The target is an Lcl C-terminal domain-containing protein from bacteria.

Target sequence: MKKWVAISLLLLFSMGCSATKEVQVKEIGRTQRFVAYDNGIVKDLTTGLMWAAEDNGGAITWDEAKTYCRNYRVGGYEDWRMPTTEELKGLYNPRFRDPYPLAEGCKGVCHITRFIQLSCCPVWSWDGISEVETFFHFNLGPADWRDQSLETNHPRALPVRNN

Starting nanobody, numbered sequentially like the target: QVQLVESGGGLVQAGGSLRLSCAASGFTISNANGRWYRQAPGKEREWVAAIGRFGGITYYADSVKGRFTISRDNAKNTVYLQMNSLKPEDTAVYYCNVVKVDYDSGASAYWGQGTQVTVSA

Computed backbone of the complex, before any changes:
Amino acid sequence: MKKWVAISLLLLFSMGCSATKEVQVKEIGRTQRFVAYDNGIVKDLTTGLMWAAEDNGGAITWDEAKTYCRNYRVGGYEDWRMPTTEELKGLYNPRFRDPYPLAEGCKGVCHITRFIQLSCCPVWSWDGISEVETFFHFNLGPADWRDQSLETNHPRALPVRNN
Amino acid sequence: QVQLVESGGGLVQAGGSLRLSCAASGFTISNANGRWYRQAPGKEREWVAAIGRFGGITYYADSVKGRFTISRDNAKNTVYLQMNSLKPEDTAVYYCNVVKVDYDSGASAYWGQGTQVTVSA
């Protein structure tokens, strides 16, 4: 009785102490600014923000995009949110010419790091206490959002979080 | 050779169910997003459902939410669309799309040939 109890306690203690709490995520890509991890997170070393490596994949309303971002759980984090317009602008760089194929019906080239896969270039944003629905267009950039036509419909949800 | 082959389409009565399969060969879908589109006669192709590369995360068009379920089996190299409570409005050719991602060299998109789904009243 005492022998098996001691063995059982050691095994339970060992299993409890070694439960996957310290599993390291693997880096799978890196530039001077961005680090991509195998759990689907992209860290922006310039801003300290963490981004989802992919959007929701299809058309979404602004309200549903807020919920999608709030419910995102990649990496085990519970504080994912919809980005601000300024945070999205911070990802824009016309030198980024991501070769990722866009979803059918989406046009243009999305000027974002290749580590973040967009299925369409417009992305929903939320800039504060207003119920004003906003988005940023990774093809058109910061200067031309007001000129977007109906062919740029179907903005996406791209979750972000503070590190 | 790289291929996507859809199967599982057919004729079904309203309220019925079908399961579409999209089997990939010549590449591994584990690093790929999966998507389903459909095109009804005289209409533009529309997005139906998406499944991400990470965490089994899915999203659906409003017209199918609650009735359709996208899934994947990486061991079988296949993406699925379970379609329940089918309506005549679901009648379309259904297309599978897979986007394979390689962080070193970019991405490749693959499309299936389509499979017809016909829902009779």

All structures here are predicted, and every effect on binding is computed from them rather than measured.

## Design 1: Ala50 and Val101

For the binder substitutions Ala50 to Thr and Val101 to Met, the model expects binding to fall sharply. In the starting nanobody, which remains the working design, Ala50 in CDR2 rests on target Gly57, and Val101 in CDR3 on target Tyr100. Both replacements are larger and may crowd these contacts, but the variant has no reliable pose to confirm this.

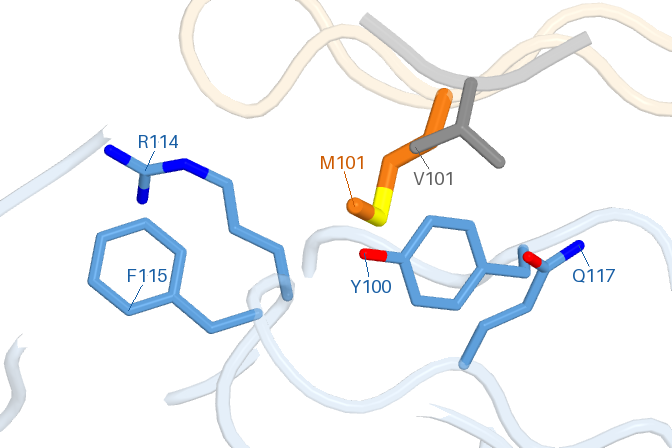
Val101 to Met near target Tyr100 and Gln117, with the old side chain gray, the new one orange and target residues blue. Throughout, dashed lines are the polar contacts of just the one model drawn; the text follows the consensus of the predictions, so the two can differ.

## Design 2: Ala50 and Tyr103

Ala50 to Arg with Tyr103 to Arg brings a steep decline in predicted affinity from the working design. Tyr103 in CDR3 lies against target Ile28, Ala36 and Phe115, and hydrogen-bonds through its backbone to target Arg114. Arginine plausibly suits neither this largely nonpolar patch nor alanine's small space, though its placement is uncertain.

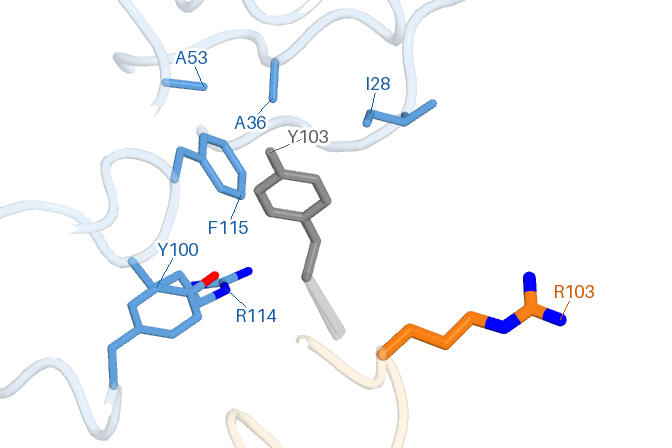
Tyr103 to Arg, overlaid on the earlier pose, near target Ile28, Ala36 and Phe115.

## Design 3: Asn33 and Gly106

With Asn33 to Glu and Gly106 to Pro in place, the modelled binder appears to fall far short of the working design. Asn33 in CDR1 hydrogen-bonds to target Gln117, while Gly106 in CDR3 grazes target Pro99 and Tyr100. No dependable pose emerges. Glutamate might be repelled by target Glu54, and proline could restrict the loop's shape.

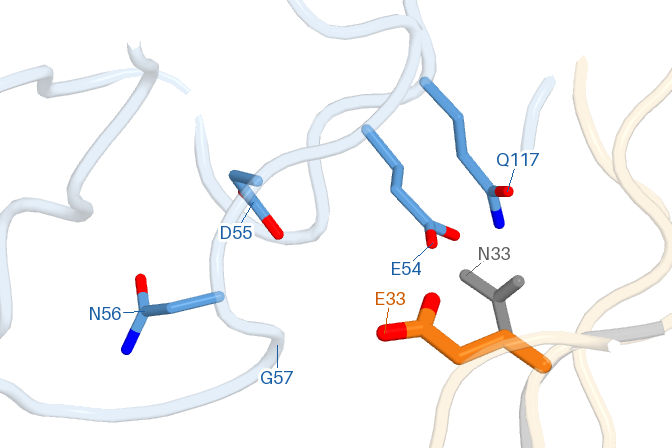
Asn33 to Glu, overlaid on the earlier pose, near target Glu54 and Gln117.

## Design 4: Asn33 and Gly52

For Asn33 to Val and Gly52 to Leu, the model expects binding to hold about level. Valine gives up the hydrogen bond to target Gln117. In CDR2, Gly52 only brushes target Glu54, whereas leucine packs against it and target Asn56; binder Phe54 also gains packing and a backbone hydrogen bond with Glu54. Gains and losses may cancel, and the working design is unchanged.

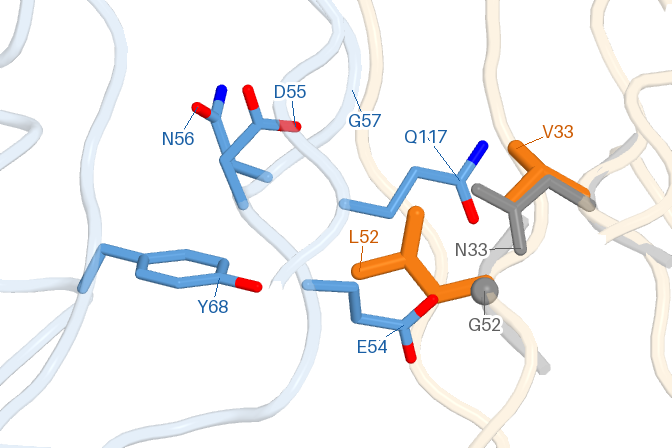
Gly52 to Leu and Asn33 to Val, near target Glu54, Asn56 and Gln117.

## Design 5: Phe54 and Ile57

Predicted affinity drops far below the working design's with Phe54 to Leu and Ile57 to Thr. In CDR2, Phe54 covers target Asp38, Asn39 and Gly40, and Ile57 meets target Tyr68, Tyr72 and Val74. The variant cannot be placed confidently. Losing a flat ring or bringing a hydroxyl to a hydrophobic patch could each be costly.

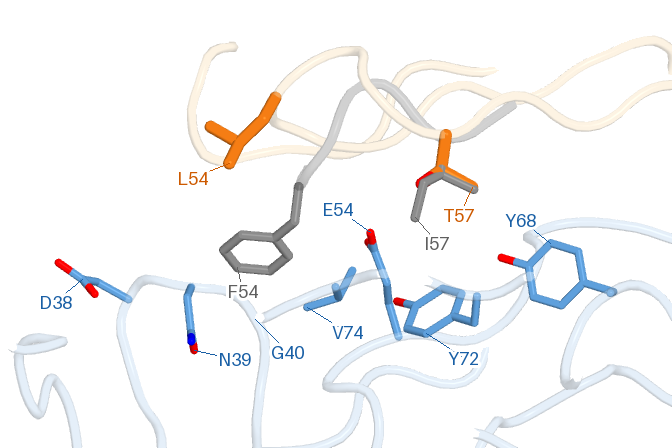
Phe54 to Leu and Ile57 to Thr, overlaid on the earlier pose, near target Asn39, Tyr68 and Tyr72.

## Design 6: Asn33 and Arg53

Carrying Asn33 to Lys and Arg53 to Ser, the binder is predicted to underperform the working design badly. Arg53 in CDR2 forms a salt bridge and a backbone hydrogen bond with target Glu54, and also bonds to target Gln117 and the backbone of target Ala53. Serine is too short and uncharged to reproduce this network. With no trustworthy pose, lysine's share of the loss is unknown.

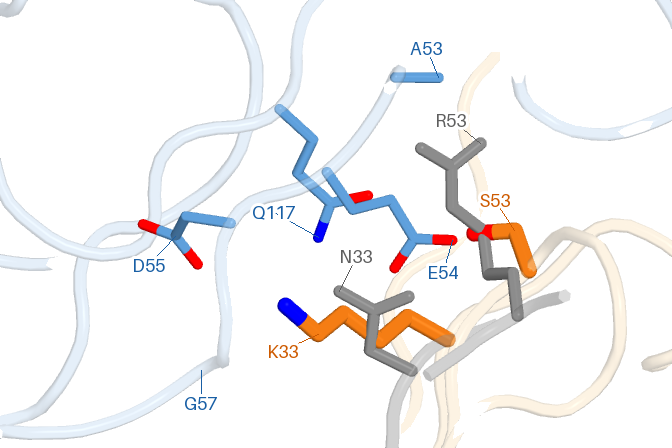
Asn33 to Lys and Arg53 to Ser, near target Ala53, Glu54 and Gln117.

## Design 7: Gly106 and Ser108

For Gly106 to Val and Ser108 to Asn, the model expects binding to weaken greatly, and finds no convincing pose. The original CDR3 residues only skim target Pro99, Tyr100 and Pro101, so contacts explain little. Both replacements of Gly106 accompany large losses, hinting that the loop needs glycine's backbone freedom.

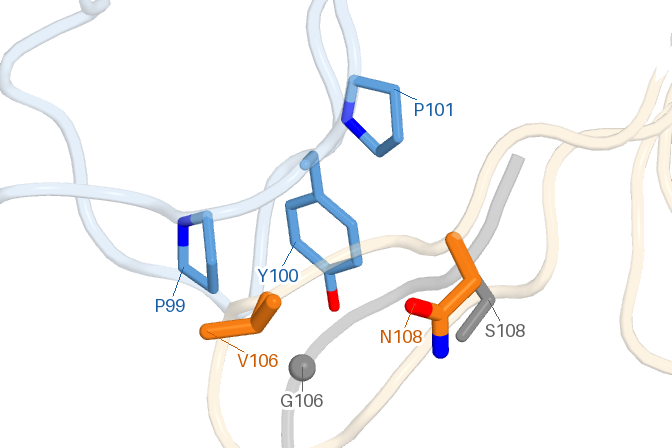
Gly106 to Val and Ser108 to Asn, overlaid on the earlier pose, near target Pro99, Tyr100 and Pro101.

## Design 8: Arg35 and Gly52

Arg35 to Gln with Gly52 to Arg gives a large decline in computed affinity from the working design. Arg35 in CDR1 lightly touches target Gly57, Ala103, Gln117 and Ser119. Position 52 accommodates leucine in design 4, so added bulk alone seems an incomplete explanation. Relocating a positive charge may matter, but the pose is too uncertain to tell.

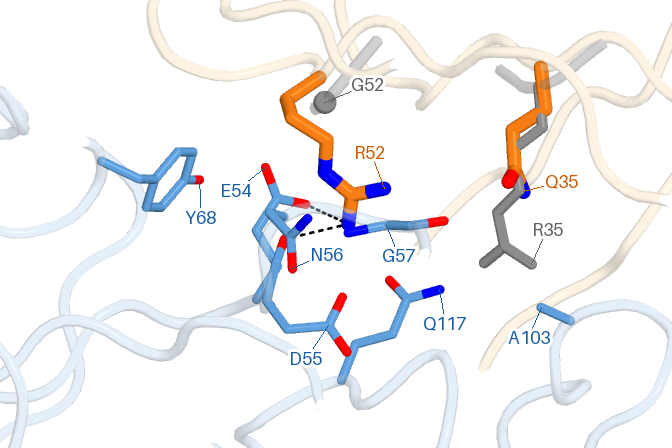
Gly52 to Arg and Arg35 to Gln, near target Glu54, Gly57 and Gln117.

## Design 9: Arg53 and Ala107

With Arg53 to Tyr and Ala107 to Lys, the binder appears in prediction to trail the working design by far. Tyrosine cannot form the salt bridge to target Glu54, and lysine puts a long, charged chain where Ala107 in CDR3 rests on target Tyr100. Either could explain the lack of a credible pose.

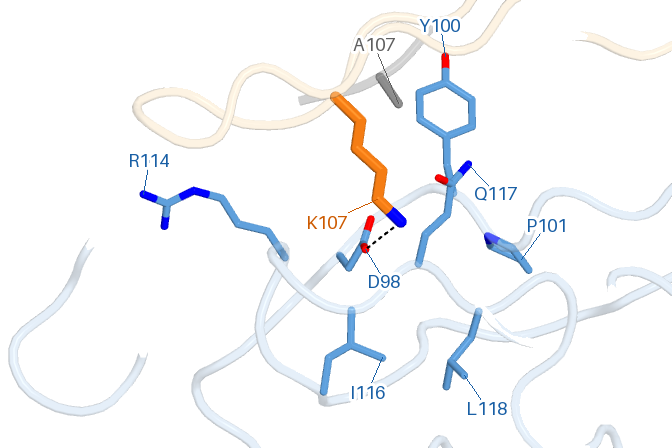
Ala107 to Lys, near target Tyr100, Pro101 and Arg114.

## Design 10: Phe54 and Tyr103

For Phe54 to Leu and Tyr103 to His, the model expects binding to fall steeply, again without a secure pose. Histidine is more polar than tyrosine and may suit target Ile28 and Phe115 poorly. Leu54 now features in two large losses, suggesting a preference for the ring over target Asn39 and Gly40, though it is never tested alone.

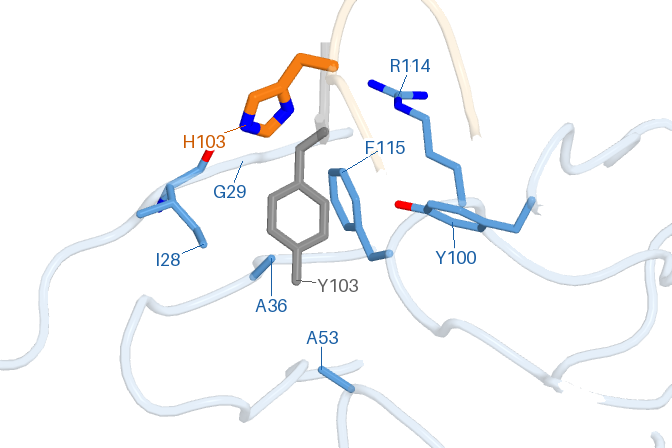
Tyr103 to His, overlaid on the earlier pose, near target Ile28, Ala36 and Phe115.

## Design 11: Arg53 and Tyr103

Expected affinity lies far below the working design's for Arg53 to Lys with Tyr103 to Leu. Lysine keeps the charge facing target Glu54 but lacks arginine's branched array of hydrogen-bond donors. Leucine keeps a hydrophobic surface for target Ile28 and Phe115. Without a reliable pose, this pair alone cannot assign the loss.

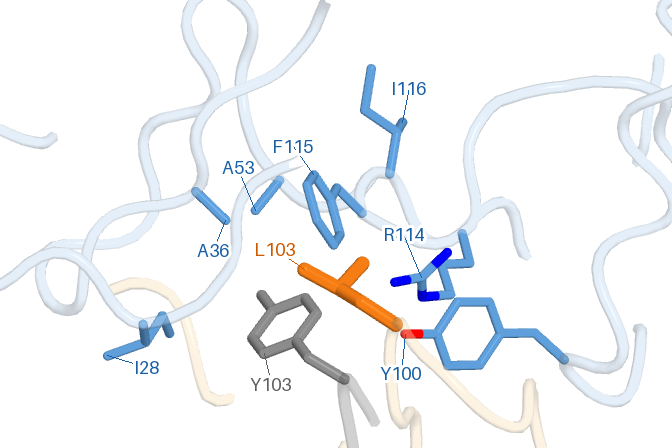
Tyr103 to Leu, overlaid on the earlier pose, near target Ile28, Arg114 and Phe115.

## Design 12: Tyr103 and Ala109

With Tyr103 to Leu and Ala109 to Ser in place, the binder is predicted to outbind the working design, and replaces it. Leu103 loses target Ala36 but retains Ile28, Phe115 and the backbone bond to Arg114. Ser109 in CDR3 rests on target Pro101 as alanine does, and binder Val101 gains contact with target Gln117. Neither substitution can be credited alone, but leucine's acceptance here points to Lys53 as the likelier problem in design 11.

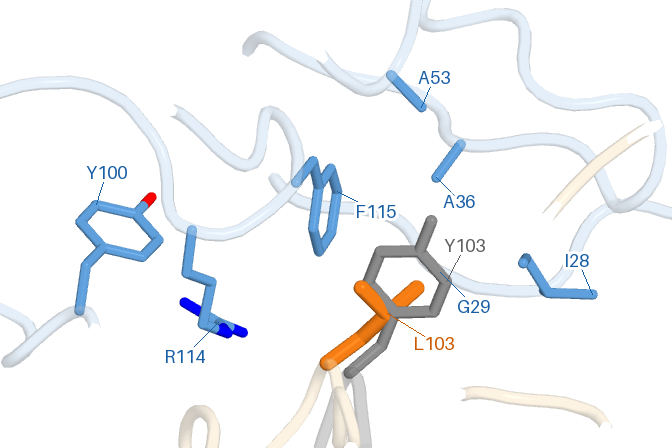
Tyr103 to Leu, near target Ile28, Ala36, Arg114 and Phe115.

## Design 13: Ser108 and Ser109

For Ser108 to Ala and Ser109 to Asn, the model expects binding to drop markedly from the new working design. Ala108 loses serine's faint touch on target Pro101, while Asn109 still packs there. Binder Val101 shifts from target Gln117 to Tyr100. These modest changes hardly explain so large a loss, though a disturbed CDR3 shape might.

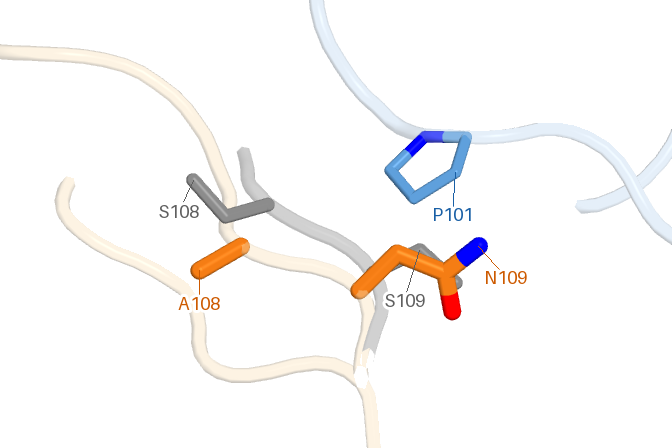
Ser109 to Asn and Ser108 to Ala, near target Pro101.

## Design 14: Ile57 and Ala107

Ile57 to Val with Ala107 to Ser improves predicted affinity, and both substitutions enter the working design. Val57 keeps the packing on target Tyr68 and Tyr72. Ser107 meets target Tyr100 and Pro101, where Ala107 by now packs only on Pro101. Binder Phe54 gains target Val74, while Arg53 loses its bond to the target Ala53 backbone. Valine resembles threonine in shape, so the contrast with design 5 may reflect polarity, although the partner substitutions differ.

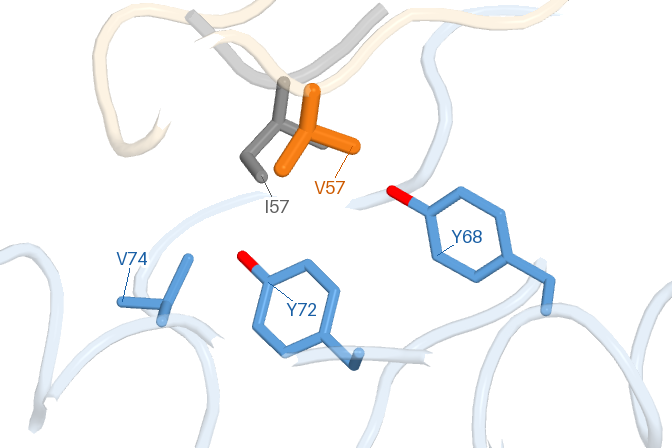
Ile57 to Val, near target Tyr68, Tyr72 and Val74.

## Design 15: Ala50 and Tyr59

With Ala50 to Val and Tyr59 to Phe, the modelled binder appears much weaker than the working design. Phe59 in CDR2 still packs on target Asn56 and Ile60, but lacks the hydroxyl that bonds to target Glu64. Val50 loses target Gly57 and merely grazes Asn56. Binder Tyr37 also loses a hydrogen bond to the target Glu104 backbone, and Phe54 its packing on target Glu54. All three enlargements of Ala50 accompany large losses, suggesting little room there.

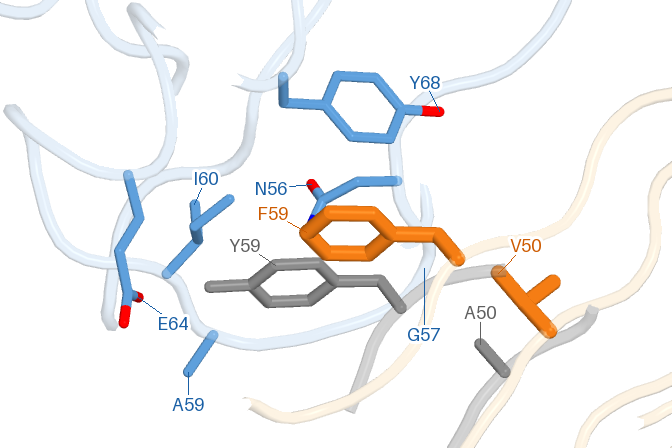
Tyr59 to Phe and Ala50 to Val, near target Asn56, Gly57, Ile60 and Glu64.

## Design 16: Asn33 and Gly52

For Asn33 to Val and Gly52 to Leu, now made on the current working design, the model expects binding to rise, and both are kept. Valine sacrifices a hydrogen bond, this time to target Tyr100, and Leu52 again packs on target Glu54 and Asn56. Binder Arg35 gains a bond to the target Gly57 backbone, while Tyr59 loses contact with Asn56. The same pair is neutral in design 4, so its value seems to depend on the surrounding sequence.

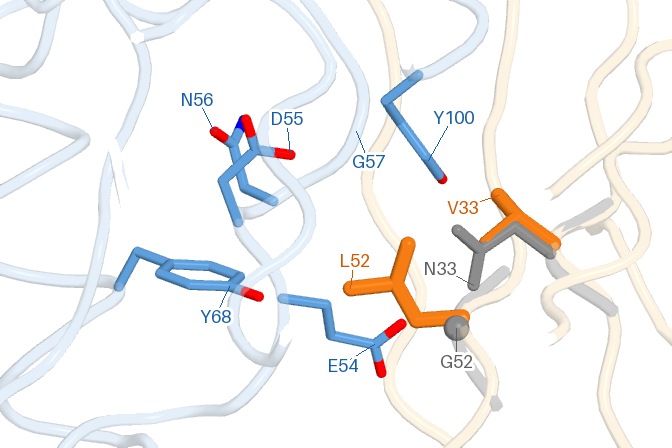
Gly52 to Leu and Asn33 to Val, near target Glu54, Asn56 and Tyr100.

## What the target asks of a binder

Design 16 is the best overall, with a confidently modelled interface and far stronger predicted binding than the start. It carries Val33, Leu52, Val57, Leu103, Ser107 and Ser109.

Final sequence: QVQLVESGGGLVQAGGSLRLSCAASGFTISNAVGRWYRQAPGKEREWVAAILRFGGVTYYADSVKGRFTISRDNAKNTVYLQMNSLKPEDTAVYYCNVVKVDLDSGSSSYWGQGTQVTVSA

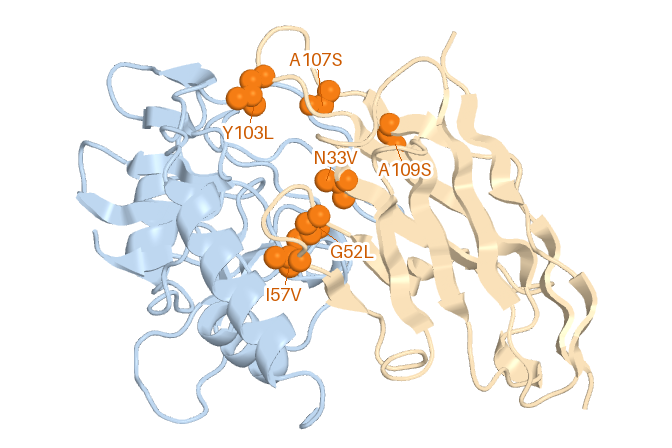
The final complex, with the target pale blue, the binder pale orange and side chains that differ from the start as orange spheres.

Because substitutions come in pairs, individual preferences remain inferences. In CDR2, the predictions favor Arg53 bonding to target Glu54 and Gln117, the Phe54 ring over target Asn39 and Gly40, and the Tyr59 hydroxyl toward target Glu64. They favor small Ala50 against target Gly57, Leu52 against target Glu54 and Asn56 (together with Val33), and nonpolar Val57 against target Tyr68 and Tyr72.

In CDR3, they favor hydrophobic Leu103 on target Ile28 and Phe115, and small serines at 107 and 109 along target Tyr100 and Pro101. Elsewhere, binder Arg35 bonds to target Gly57, and the untested framework residues Tyr37, Arg45 and Trp111 pack on target Glu104.

The predictions discourage replacing binder Arg53, even with lysine, enlarging Ala50, altering Gly106 or Ser108, and introducing charge at binder positions 33, 52, 103 or 107.